Biochemist: What is the target, and what does the starting design look like?

Structural biologist: The target is a SnoaL-like domain-containing protein from Actinomycetes, possibly just one domain of it, and the binder is a nanobody. All structures and outcomes here are computed, and none is measured.

Biochemist: The target sequence is: MTDIHAQDLAARYIALWIEPDVESRRRAIQELWVEGGTHILQPPQEIREIAAGLGFDSTTLQAHGHDELDVRVTRSYERFVAPGQFTFRARGNAVRLHDIVKFDWEMVPVGGGEAVGSGLEVLVLDENGRITADYMFPGI

The starting nanobody, numbered sequentially along its chain, is: DVQLVESGGGLVQPGGSLRLSCAASESTVRLSVMAWYRQGPGEQRELVAVINLYLPPLYADSVKGRFTISRDNAKNMVYLLMSNLRPEDTAVYYCNRRKGEPWGQGTQVTVSS

In silico complex, binder last:
């Protein structure tokens, strides 16, 4: 019987978002999420206010299932990591409560220095320790 | 300081297309919310399109389906592709960051026959 260590999950989760190999990203997605797993992002308040001012009712970005997750992760990698200036890391504060794991993450310069971005991740797990729902709160 | 320089405006017939460019002086612009605004004669400046890190691009109703905002991170460029232009799109177009940086000179778009 194997328990999922919250810090190990956070490390494997972040490793996905900084993985340069397309096939390796796809395999990690399949290992981390259940078939119908989700990733739901709530933008920071400023972005939500801009969207509301333009008449948008919904202000979340969602990916459902492995194909959409792959698109989401690939776009993030290409935007933030592939250029070589930034990377992501877990902040080392992962904790588990029942079927939920939460942790903070940071976007940091590759050459060192202060974090330039951060967020909170909340992962809902099934009985086998795979993600059923992932809630991302950037700007926390 | 980040400098933003608009270009690509001009005179175009109704139904025509133009691509506006916004050149940024620093690579950190790709981490920013970037927007295009426009100001017609005697009008207030209005938000036209927004590109951000979180949601798909956002558009004012008046340009939805005709304008596309995009970003080239390698070149630190933000673009506004304007299609099926109408006389009502005549304005000076400005790009700016979400923080309300000082306005540049803008680029004039004139749609007339």

How does it sit?

Structural biologist: CDR2 supplies much of the interface, with Y54 against target P43, P44, I47 and P138, and L55 beside it. Binder V33, L47, V50, N52, L58 and R98 line the target helix carrying E46, I47, I50, A51 and L54. In CDR1, L31 meets target F86, and R30 hydrogen-bonds to target Q85.

Biochemist: What does Y54L/P56F do in CDR2?

Structural biologist: It brings a large predicted loss. Binder Y54 lies against target prolines and P56 against target L61, but the variant has no reliable placement. Removing an aromatic ring and replacing a rigid proline could each contribute.

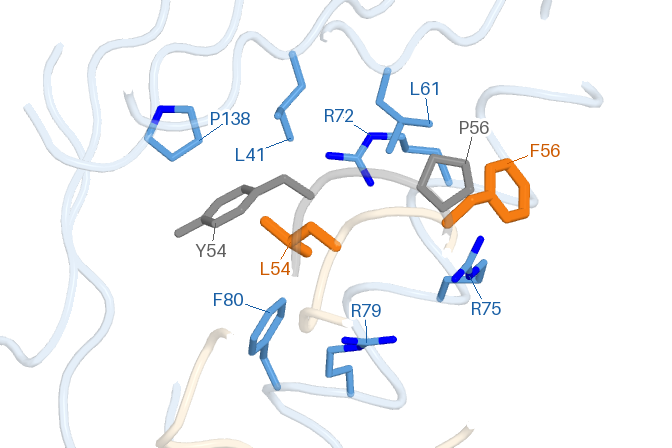
Y54L/P56F overlaid on the earlier pose near target L61, F80 and P138, with old side chains gray, new ones orange and target residues blue. Here and below, any dashes link polar atoms that lie close in one sampled model; the discussion ignores those that don't recur across predictions.

Biochemist: And R30S/Y54L?

Structural biologist: Computed binding goes down, again with an uncertain pose. Serine is probably too short for R30's hydrogen bond to target Q85, and leucine lacks tyrosine's flat face. Their effects can't be separated.

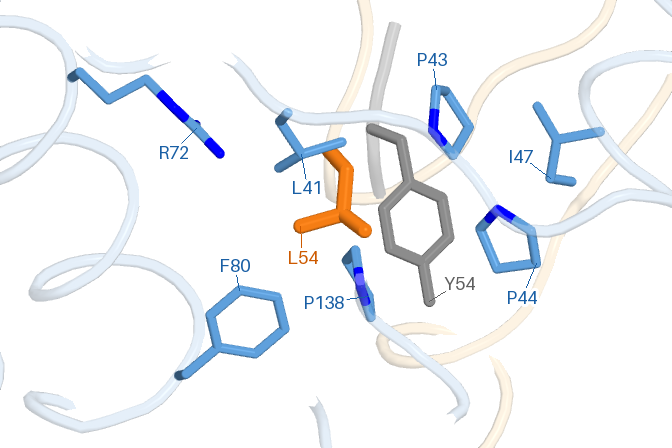
Y54L overlaid on the earlier pose, with target P43, P44, I47 and P138.

Biochemist: What about V50Y/Y54M?

Structural biologist: It is predicted to bind far more weakly, and no dependable pose emerges. Tyrosine may be too bulky where binder V50 meets target I50, while flexible methionine may substitute poorly for the ring at 54.

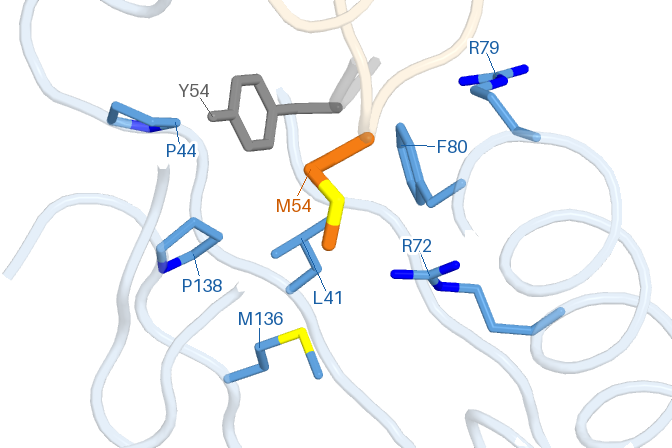
Y54M with target L41, P44, F80 and P138.

Biochemist: How does L55I/R98Q fare?

Structural biologist: It gives a predicted gain and becomes the best design so far. Binder I55 keeps leucine's contacts with target P43 and I47 and adds T59 and L61, suggesting that its branching suits this largely nonpolar patch. In CDR3, Q98 touches target E46, as arginine does. Either substitution could be responsible.

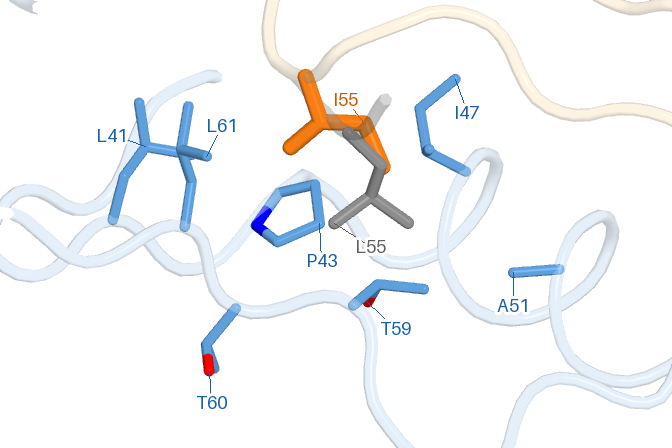
L55I among target P43, I47, T59 and L61.

Biochemist: From there, what does L53R/I55V do?

Structural biologist: Computed binding is about level, so neither is kept. Binder R53 retains the contact with target F80 and hydrogen-bonds to the backbone of target V116. The smaller V55 keeps target P43 and picks up T60, but loses I47, T59 and L61. These changes may offset each other.

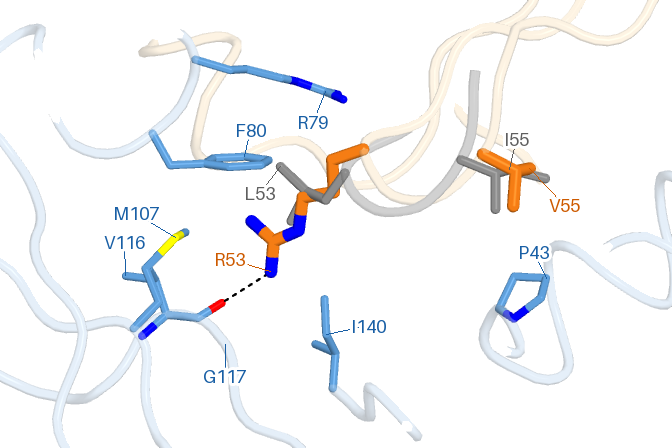
L53R/I55V with target P43, F80 and V116.

Biochemist: And L31Q/L58Y?

Structural biologist: The predicted loss is large, and the placement is unresolved. In the best design so far, L31 touches target F86 and V116, and L58 touches target A51 and F56. Polar glutamine may suit the first greasy patch poorly, and tyrosine may crowd the second.

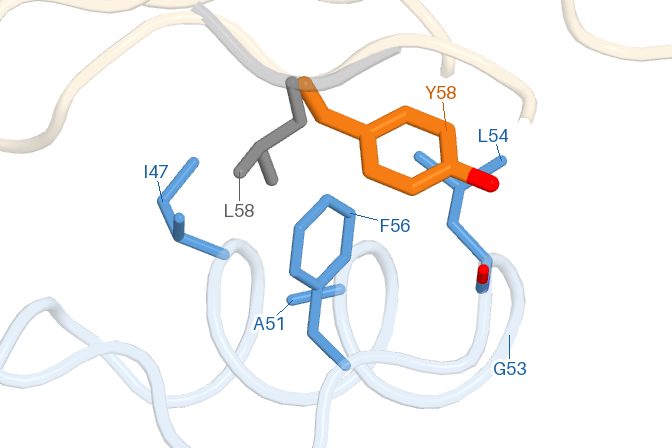
L58Y overlaid on the earlier pose, near target A51, L54 and F56.

Biochemist: What happens with N52K/Y54S?

Structural biologist: Computed binding falls steeply, with no trustworthy pose. Binder N52 sits against target I47, so lysine might bring a charge onto a hydrophobic surface. Serine also removes the ring that covers target P44 and P138.

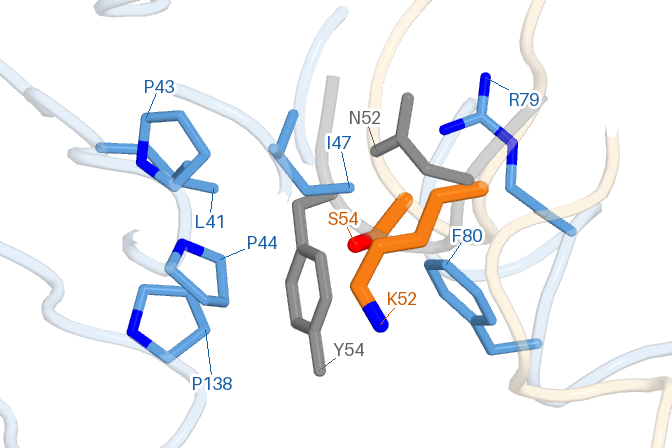
N52K/Y54S overlaid on the earlier pose, with target P44, I47, R79 and P138.

Biochemist: What about I55L alone?

Structural biologist: That is predicted to bind more weakly, so isoleucine stays. Leucine still reaches target P43, I47 and T59, but trades L61 for T60, and binder P56 also loses target L61. Other contacts appear nearby, so I infer that shape matters more here than how many residues are touched. This supports a role for L55I in the earlier predicted gain.

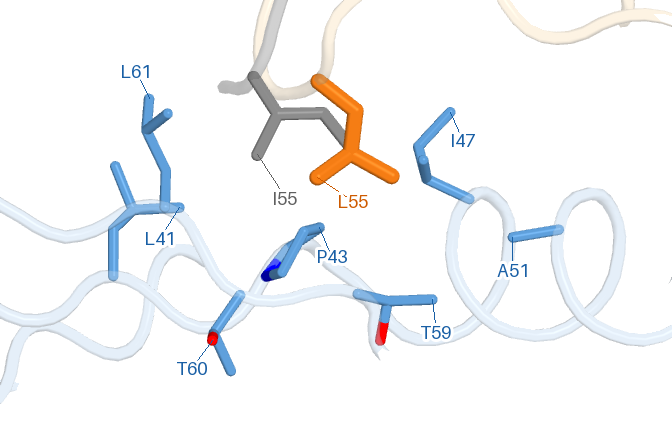
I55L among target P43, I47, T59, T60 and L61.

Biochemist: And L53P?

Structural biologist: Computed binding goes up, and proline is carried forward. It keeps leucine's contact with target F80 and adds a backbone hydrogen bond to target R79. Binder Y54 gains target I47, although P56 loses target L61. Proline restricts the backbone, so it may hold CDR2 in a favorable shape.

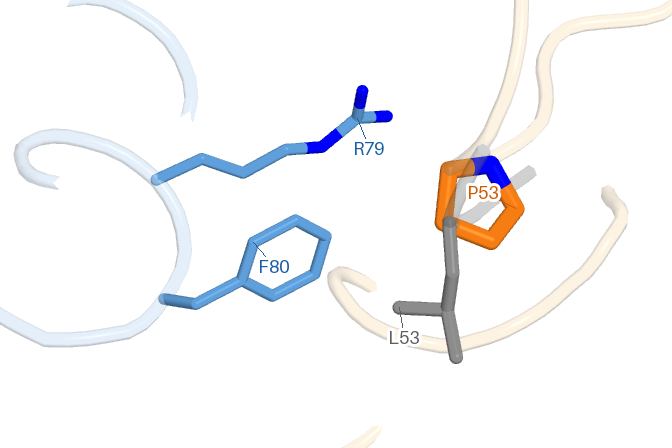
L53P beside target R79 and F80.

Biochemist: What does S27A/I55D do?

Structural biologist: It produces a large predicted loss and an unreliable pose. Binder S27 has no stable target contact, whereas I55 nestles against target P43, I47 and T59. Burying aspartate's charge there is the likelier cause, though it isn't isolated.

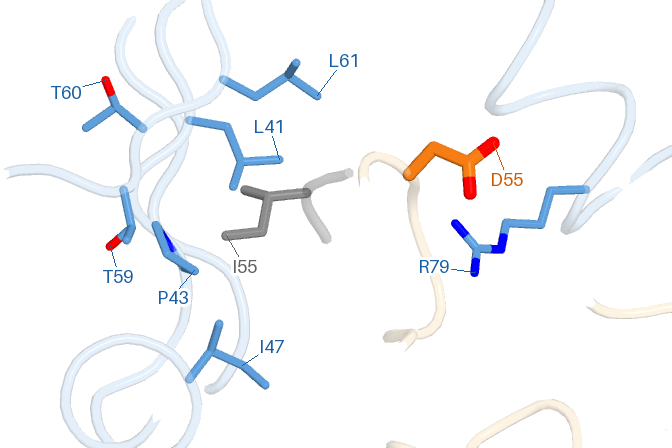
I55D overlaid on the earlier pose, with target P43, I47 and T59.

Biochemist: How about N52S?

Structural biologist: This variant is predicted to bind much more weakly. Serine still touches target I47, but the backbone hydrogen bond from binder position 52 to target R79 disappears. Since that bond uses the backbone, asparagine's side chain may act indirectly, by shaping the loop.

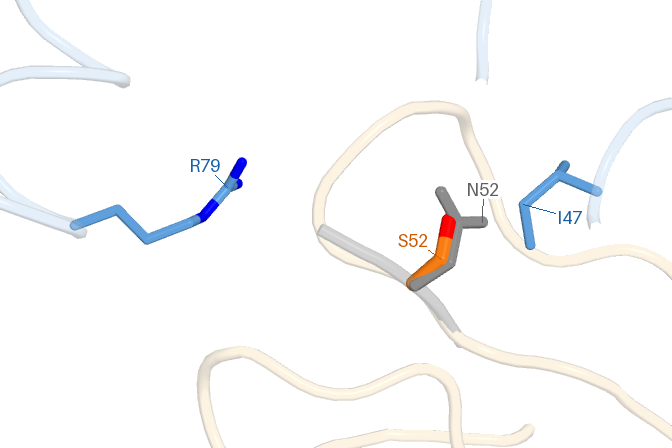
N52S with target I47 and R79.

Biochemist: What does T28N/R30I do in CDR1?

Structural biologist: It yields a predicted gain, and both are kept. Binder I30 gives up arginine's hydrogen bond to target Q85 and rests against target R79. N28 grazes target Q85 and F86, where threonine has no lasting contact, while binder L31 loses target F80. Replacing a positive charge near R79 with a nonpolar group may help, but the pair shares the credit.

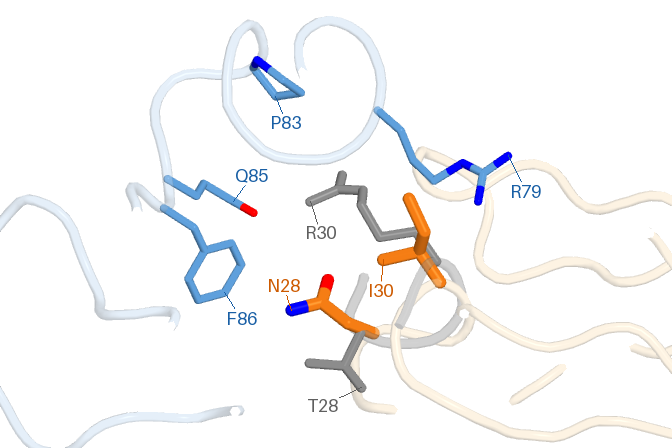
T28N/R30I near target R79, Q85 and F86.

Biochemist: And Y54K/L58R?

Structural biologist: Computed binding drops sharply, and the pose is in doubt. Both put charges where the binder covers nonpolar surface: target P43, P44, I47 and P138 for Y54, and target A51 and F56 for L58. Shielding those charges from water would probably be costly.

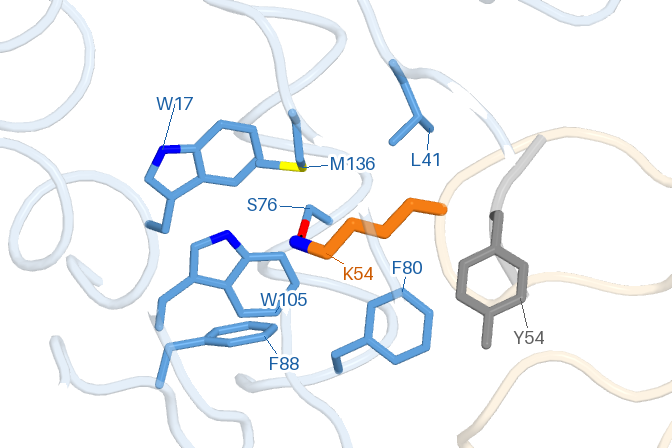
Y54K with target W17, L41, F80 and W105.

Biochemist: What about V50T/I55V?

Structural biologist: That is a predicted loss. Binder T50, with a hydroxyl replacing a methyl, only brushes target I50. V55 gains target T60 but loses I47 and T59, and binder Y54 also loses target I47. Thinner hydrophobic coverage of the helix is a plausible explanation.

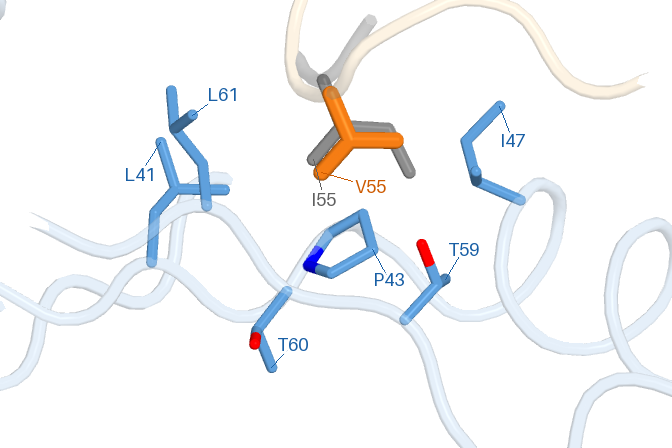
I55V among target P43, I47, T59 and T60.

Biochemist: And K99R in CDR3?

Structural biologist: Computed binding is essentially unchanged, so lysine stays. It has no persistent target contact, and arginine only skims target E46, apparently too little for the opposite charges to matter.

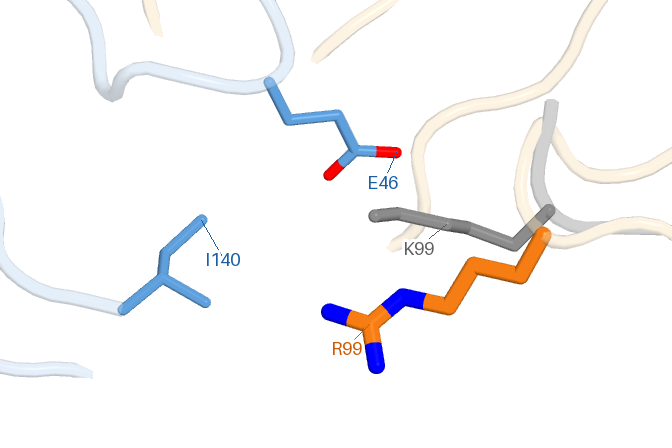
K99R with target E46 and I140.

Biochemist: How does S32Y/Q98T fare?

Structural biologist: It is predicted to bind more tightly, and both are retained. Binder T98 keeps the contact that glutamine makes by now with target I50 and adds a hydrogen bond to target E46. Its methyl and hydroxyl seem suited to that mixed surface. Framework N73 also gains a hydrogen bond to target Q85. Neither residue at binder position 32 stays in touch with the target, though an indirect effect is possible.

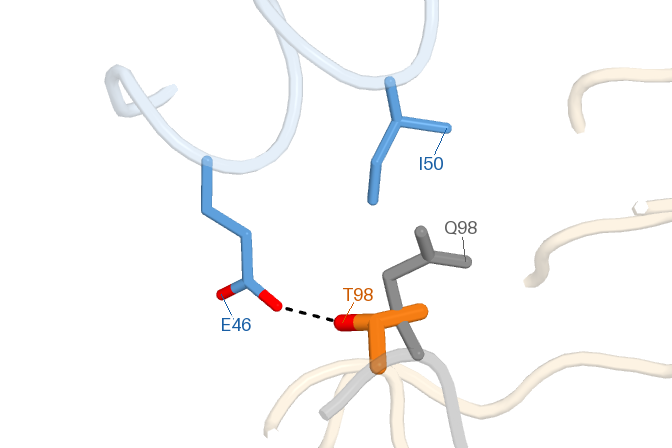
Q98T beside target E46 and I50.

Biochemist: What about I30S/I55L?

Structural biologist: Computed binding goes down. Binder S30 only grazes target R79 and F80, which isoleucine rests against. L55 adds target T60 and L61, but binder P56 loses target L61 and V50 loses target I50, among other shifts. This fits the earlier preference for isoleucine at 55, although serine may contribute.

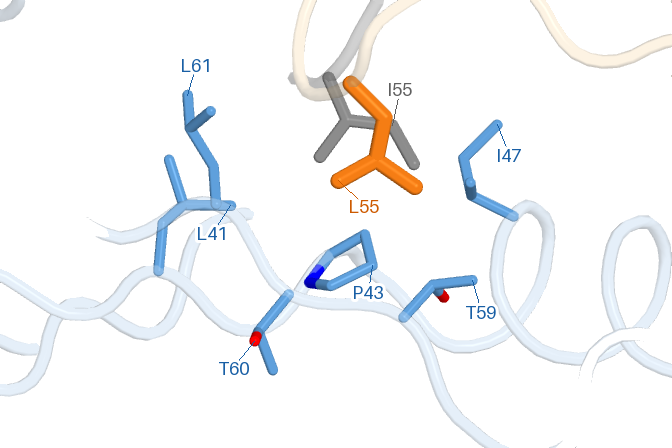
I55L with target P43, I47, T59, T60 and L61.

Biochemist: Which design is best overall?

Structural biologist: The one carrying T28N/R30I/S32Y/L53P/L55I/R98T. It is predicted to bind far more tightly than the start, and its modelled interface is confident, although framework R71 sits near the like charge of target R79.

Its sequence is: DVQLVESGGGLVQPGGSLRLSCAASESNVILYVMAWYRQGPGEQRELVAVINPYIPPLYADSVKGRFTISRDNAKNMVYLLMSNLRPEDTAVYYCNRTKGEPWGQGTQVTVSS

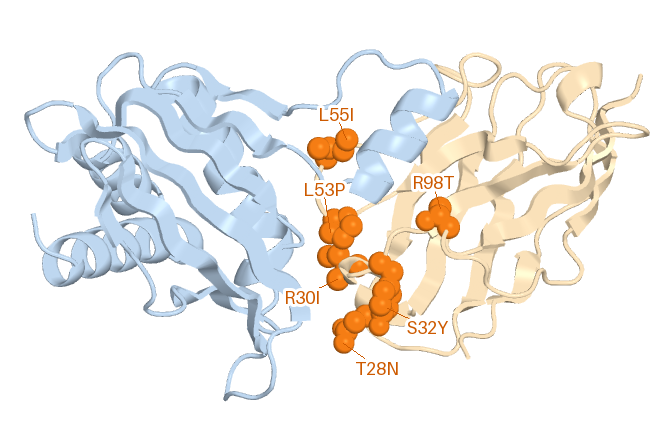
The final complex, with the target pale blue, the binder pale orange and side chains that differ from the start as orange spheres.

Biochemist: So what does this target want from a binder?

Structural biologist: The predictions favor a closely fitted, mostly hydrophobic CDR2. Single substitutions support asparagine over serine at binder position 52, proline over leucine at 53, and isoleucine over leucine at 55, against target P43, I47 and T59. Every variant replacing Y54, which covers target P43, P44, I47 and P138, is a predicted loss, though each carries another substitution.

Paired substitutions also point to compact nonpolar residues at binder positions 30, 31, 50 and 58, facing target R79 and F80, F86, I50, and A51 and F56 respectively. At binder position 98, they point to a small hydrogen-bonding residue for target E46. The predictions argue against putting charges on the hydrophobic patches, adding bulk at binder positions 50, 56 or 58, and treating similar side chains as interchangeable.